The starting design was an antibody Fv directed at a bacterial acylphosphatase.

Target sequence: MIAKHLILSGRVQGVGFRDWMVTRARRLALAGWVRNRADGTLEALVAGDAPAVEELLRACRRGPPLADVTDIVETFAEPPAEPGFVKRATG

Starting design: VH: EVQLVQSGRGLVRPGGSLRLSCAASGFTFSDSAMSWVRQGPGMGLEWVSTILMDRDLTYYVDSVKGRFTISRDNSKDTLFLHMTSLRAEDTAVYYCAKSPDEGNPSFDFSSWGQGTLVTVSS VL: DIVMTQSPSTLSASVGDRVTITCRASQSIYSWLAWYQQKPGKAPKLLMYKSSSLHTGVPSRFSGSGSGTEFTLTISSLQTDDFATYYCQKTFYVPLTFGPGTKVEIK

Residues are numbered sequentially along each chain. HC and LC mark the heavy and light chains, and residues without a prefix belong to the target. All structures and all gains or losses in binding were predicted by computation, and none was checked experimentally.

In the starting model, HC D31 formed a salt bridge with R27, on a target helix, and HC M53 lay against the same arginine. HC L52 touched L28 and A29, and HC Y59 hydrogen-bonded to D49. From the third heavy-chain loop, HC P105 and HC F107 met A29, with the proline also reaching G84. LC Y30, LC W32 and LC K50 lined the loop from P79 to P83. LC F92 covered L30 and the strand residues A31, A47 and G48, while LC Y93 rested on M1.

Step 1 made the replacement LC Y93E, which was computed to be strongly unfavorable. The tyrosine had lain against M1, and with glutamate there the complex could not be modelled reliably. A broad ring probably suited the nonpolar methionine side chain better than a short acid did. The starting design was kept.

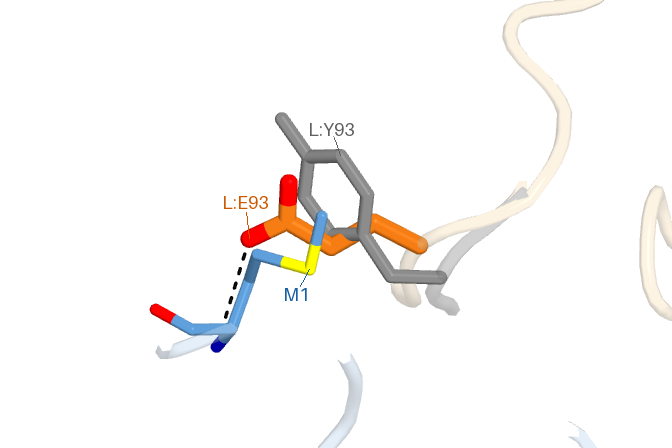
LC Y93E beside M1, with the old side chain in gray, the new one in orange and the target in blue. These views use one predicted model apiece and draw its polar contacts as dashes; the text goes by what most predictions agree on, which may be fewer bonds.

In step 2, HC S99P was computed to be favorable. Neither serine nor proline made lasting contact with the target, so the contacts did not explain the gain. Proline restricts the backbone and may have steadied the base of the third heavy-chain loop. This variant became the best design so far.

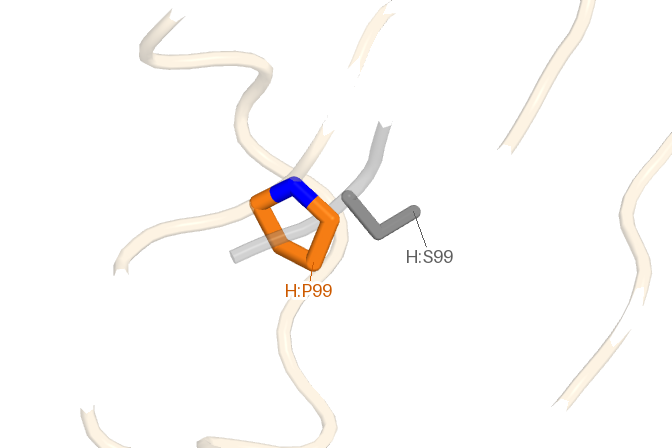
HC S99P, with no target residue near enough to be drawn.

Step 3 combined HC S106L, HC F107V and LC K50R, and the result was computed to be favorable. HC 106 moved its contact from P83 to A29, a small nonpolar partner suited to leucine, while the valine at HC 107 gave up the phenylalanine's contact with A29. LC R50 met P83 as the lysine had. Elsewhere, HC L57 reached A52, HC Y59 reached P51, and HC N104 hydrogen-bonded to the backbone of A29. No single replacement could be credited, and all three were carried forward.

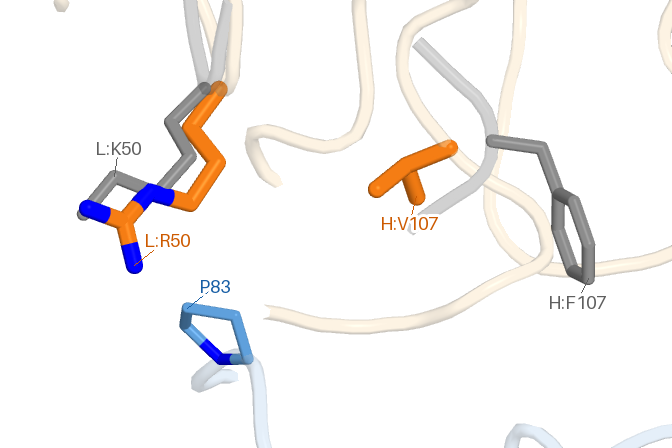
LC K50R and HC F107V with P83, the old binder laid onto the new pose.

For step 4, HC G103F with LC Y93E was computed to be highly unfavorable. The glycine had made no regular target contact, whereas the tyrosine had covered M1. The variant had no dependable docked structure in which to inspect the new side chains. Given step 1, the glutamate was a plausible cause, and the pair was dropped.

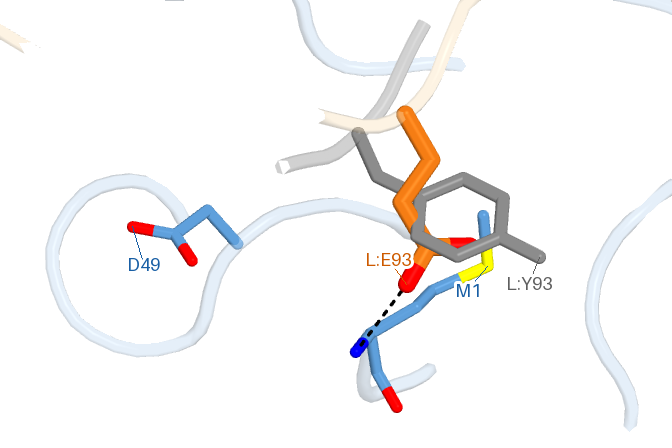
LC Y93E with target residues M1 and D49.

Step 5 paired HC G103F with LC F92I, again computed to be unfavorable by a wide margin. LC F92 had spread across L30, A31 and G48, and after the replacements the binder's placement was uncertain. Branched isoleucine may fit that surface less well than a flat ring, although this step could not separate its effect from that of HC G103F. Neither was kept.

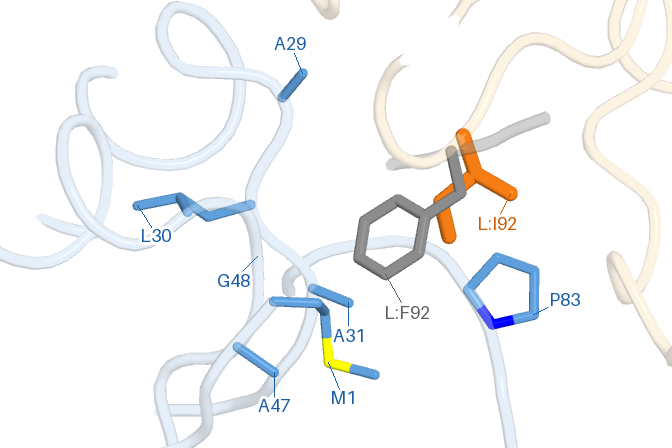
LC F92I with M1, A29, L30, A31, A47, G48 and P83.

LC F92I and LC Y93E together, in step 6, were computed to be strongly unfavorable. This removed the neighboring rings that had covered M1 and the patch around A31, and no trustworthy binding arrangement emerged. The step 3 design remained the best so far.

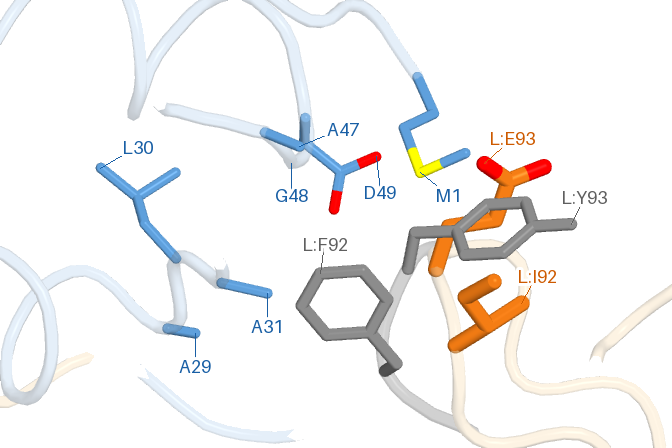
LC F92I and LC Y93E with M1, A29, L30, A31, A47, G48 and D49, the variant laid onto the earlier design's pose.

Step 7 introduced HC L57W, HC N104Y and HC L106Y, a set computed to be unfavorable. The tryptophan kept the leucine's contacts with P51 and A52 and added L28 and E55. HC Y104 touched G84 but lacked the asparagine's hydrogen bond to the A29 backbone, and HC Y106 met P83 instead of A29. HC Y59 gained a hydrogen bond to D49 but left P51, and LC W32 reached M1. The HC D31 salt bridge with R27 disappeared, as did a backbone hydrogen bond from LC V94 to D49. The added bulk may have shifted the binder at the expense of these polar links, and the set was discarded.

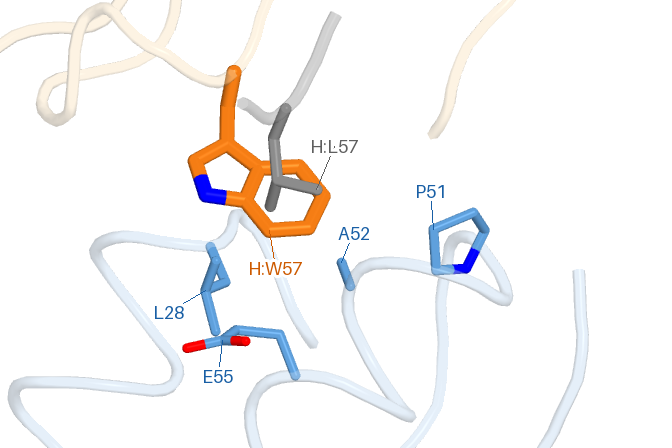
HC L57W with L28, P51, A52 and E55.

In step 8, the combination of HC V107R and LC Y93E was computed to be unfavorable. The arginine, like the valine, found no consistent partner on the target. The glutamate still touched M1 and hydrogen-bonded to its backbone. LC W32 gained a hydrogen bond to the A81 backbone, and LC F92 reached P83 but left A31. HC L57 also lost A52, and HC Y59 lost P51. The new hydrogen bonds apparently did not repay the lost nonpolar contacts, and the pair was set aside.

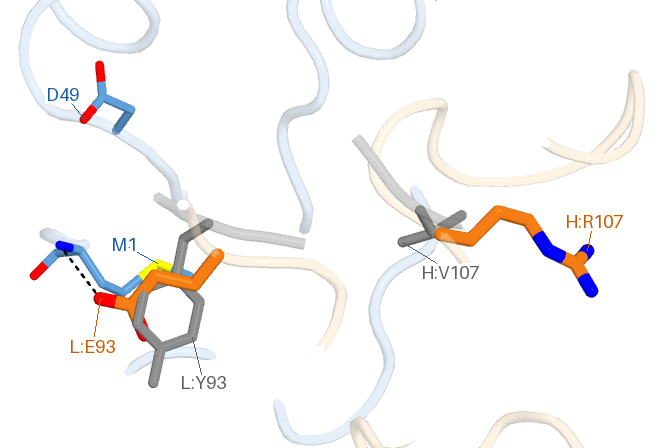
LC Y93E and HC V107R with M1 and D49.

Step 9 applied LC Y93E alone to the step 3 design, and it was computed to be very unfavorable. Glutamate stayed against M1, but the heavy-chain contacts with P51 and A52 were again lost, along with the LC V94 hydrogen bond to D49. HC N104 gained a hydrogen bond to the L30 backbone, and both it and HC V107 touched P83. Merely reaching M1 therefore seemed insufficient, and an acid near D49 may also have been repelled. The milder loss in step 8 suggested that HC V107R had offset part of the penalty. The tyrosine stayed.

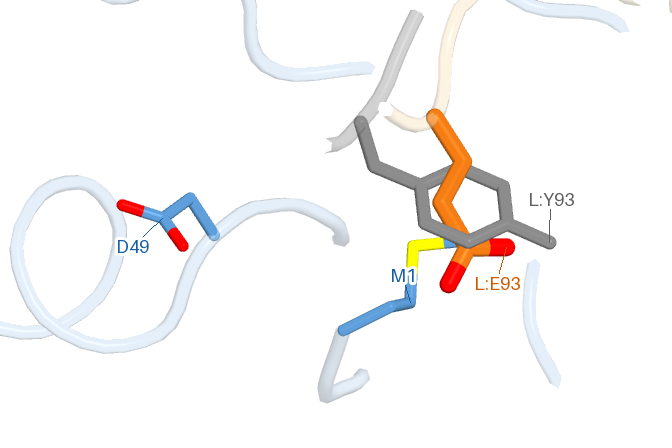
LC Y93E, with M1 and D49 drawn from the target.

Step 10 brought together HC L52W, HC P105V and LC Y93S, and the outcome was computed to be heavily unfavorable. The original residues had touched L28, A29 and M1, respectively, and the variant could not be placed with confidence. Crowding by tryptophan, a looser loop without proline and loss of the tyrosine ring were all possible causes. None of the replacements was retained.

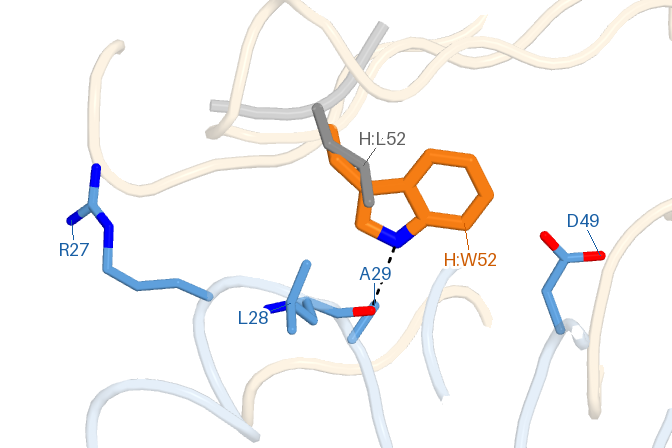
HC L52W with R27, L28, A29 and D49.

HC G103F, HC L106S and HC V107R made up step 11, which was computed to be favorable. Where glycine had offered no side chain, HC F103 lay against R26 and R27, whose long, flat-ended side chains suit an aromatic ring. HC R107 formed a salt bridge with D49 that the valine could not make. The restored HC S106 had no stable target contact, and both it and HC N104 were now off A29, while HC P105 gained G84. Credit could not be divided, but the losses in steps 4 and 5 now looked more likely to have come from their light-chain replacements. This became the best design so far.

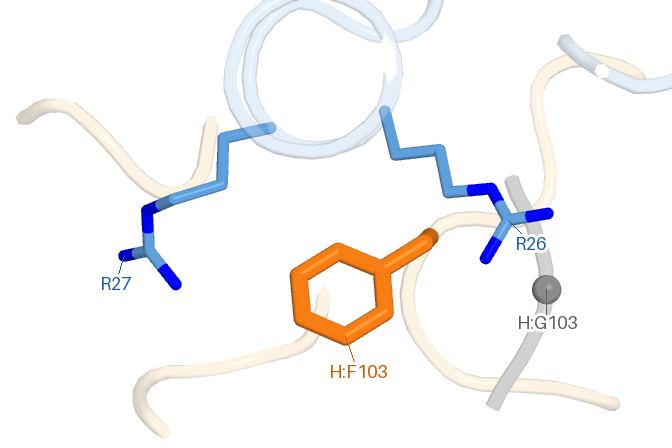
HC G103F with R26 and R27.

In step 12, LC F92L alone was computed to be sharply unfavorable. Phenylalanine had spanned A31, A47 and G48, whereas leucine reached only A31. Nonpolar character was evidently not enough. Alanine and glycine present a shallow surface that a broad ring probably covers better, which would also fit the isoleucine variants. The phenylalanine was kept.

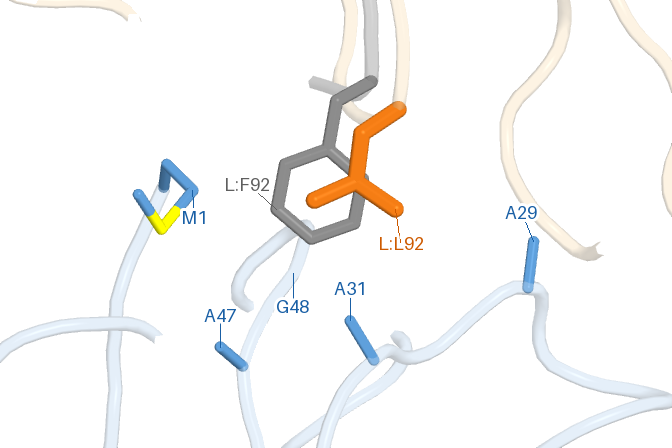
LC F92L with M1, A29, A31, A47 and G48.

Step 13 made HC R55G and the reversion LC R50K, together computed to be favorable. HC 55 did not engage the target as either arginine or glycine, and LC 50 touched P83 before and after. The contacts thus offered no explanation, though glycine may have eased a turn in the second heavy-chain loop. Both replacements entered the best design so far.

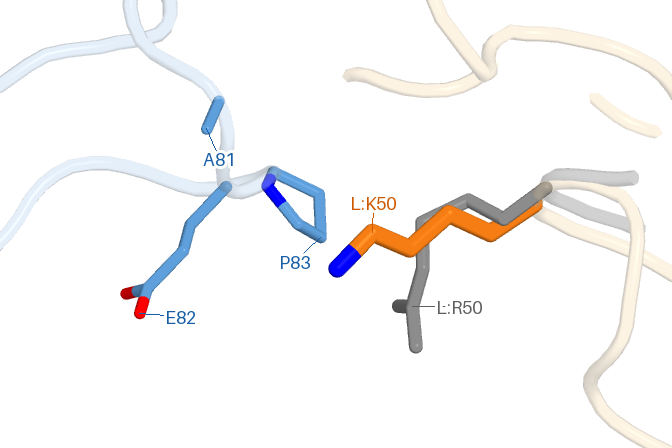
LC R50K with A81, E82 and P83.

For step 14, HC P105A, LC S53N and LC Y93E were jointly computed to be strongly unfavorable. The proline had nestled among A29, L30, P83 and G84, the tyrosine had met M1, and the serine had made no persistent contact. No reliable complex was obtained. Because LC Y93E had been costly alone, little could be concluded about the other two, and all were dropped.

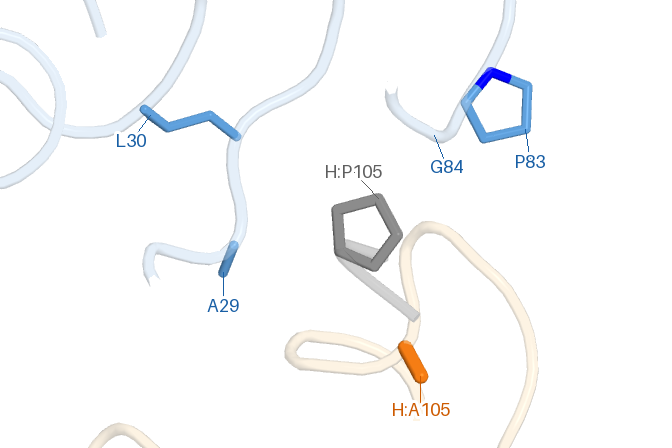
HC P105A with A29, L30, P83 and G84, the variant laid onto the earlier design's pose.

Step 15 combined HC P105A, LC F92I and LC Y93E, and a large unfavorable change was computed. Of the proline's partners, alanine kept only P83. Isoleucine left A31, A47 and G48 for M1, while the glutamate touched M1 and hydrogen-bonded to its backbone. LC W32 picked up A31, and LC Y30 lost M1. The smaller side chains appeared to leave the central nonpolar surface poorly covered, and the variant was not adopted.

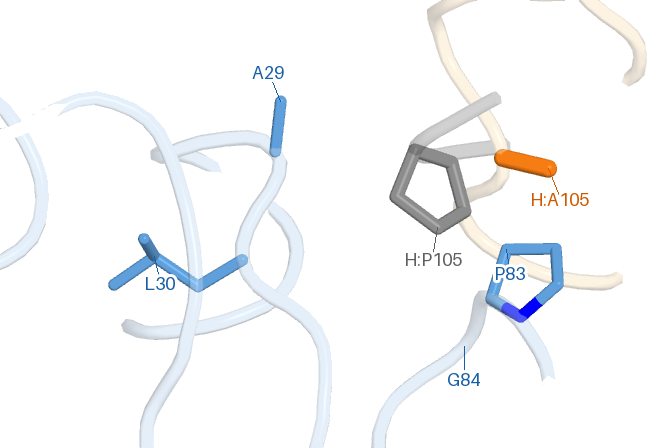
HC P105A with A29, L30, P83 and G84.

The best design overall came from step 13. It was computed to be far more favorable than the start, with a confidently modelled interface. Its net replacements were HC R55G, HC S99P, HC G103F and HC F107R, and the light chain was back to its starting sequence.

Final design: VH: EVQLVQSGRGLVRPGGSLRLSCAASGFTFSDSAMSWVRQGPGMGLEWVSTILMDGDLTYYVDSVKGRFTISRDNSKDTLFLHMTSLRAEDTAVYYCAKPPDEFNPSRDFSSWGQGTLVTVSS VL: DIVMTQSPSTLSASVGDRVTITCRASQSIYSWLAWYQQKPGKAPKLLMYKSSSLHTGVPSRFSGSGSGTEFTLTISSLQTDDFATYYCQKTFYVPLTFGPGTKVEIK

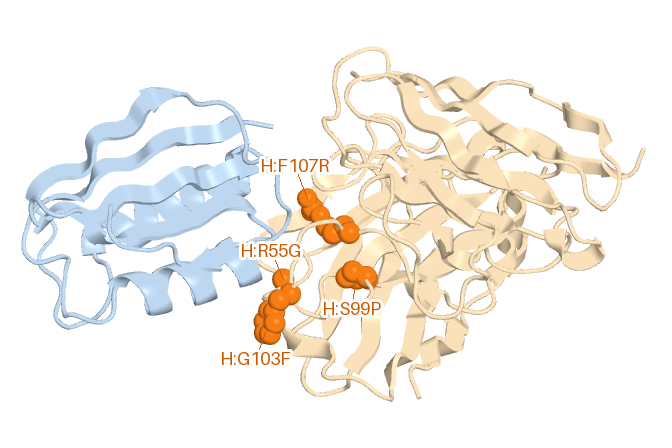
The whole final complex, with the target in pale blue, the binder in pale orange and side chains that differ from the start as orange spheres.

For this target, the predictions favored aromatic cover of the shallow nonpolar surface, with complementary charges beside it. The clearest preferences were phenylalanine at LC 92 over A31, A47 and G48, and tyrosine at LC 93 against M1. Proline at HC 105 fitted among A29, L30, P83 and G84, though it was never replaced alone. LC Y30, LC W32 and LC K50 lined the loop from E78 to P83, while HC L52 met L28, and HC L57 and HC Y59 covered P51 and A52.

In the favored model, R27 was held by the acids HC D31 and HC D54 and the backbone of HC S30, with the ring of HC F103 against R26. D49 was met by arginine at HC 107 and the backbone of LC V94. Away from the contacts, the predictions favored proline at HC 99 and, as part of a pair, glycine at HC 55. They argued against an acid at LC 93, branched aliphatic side chains at LC 92, and bulky aromatics placed together at HC 57, HC 104 and HC 106.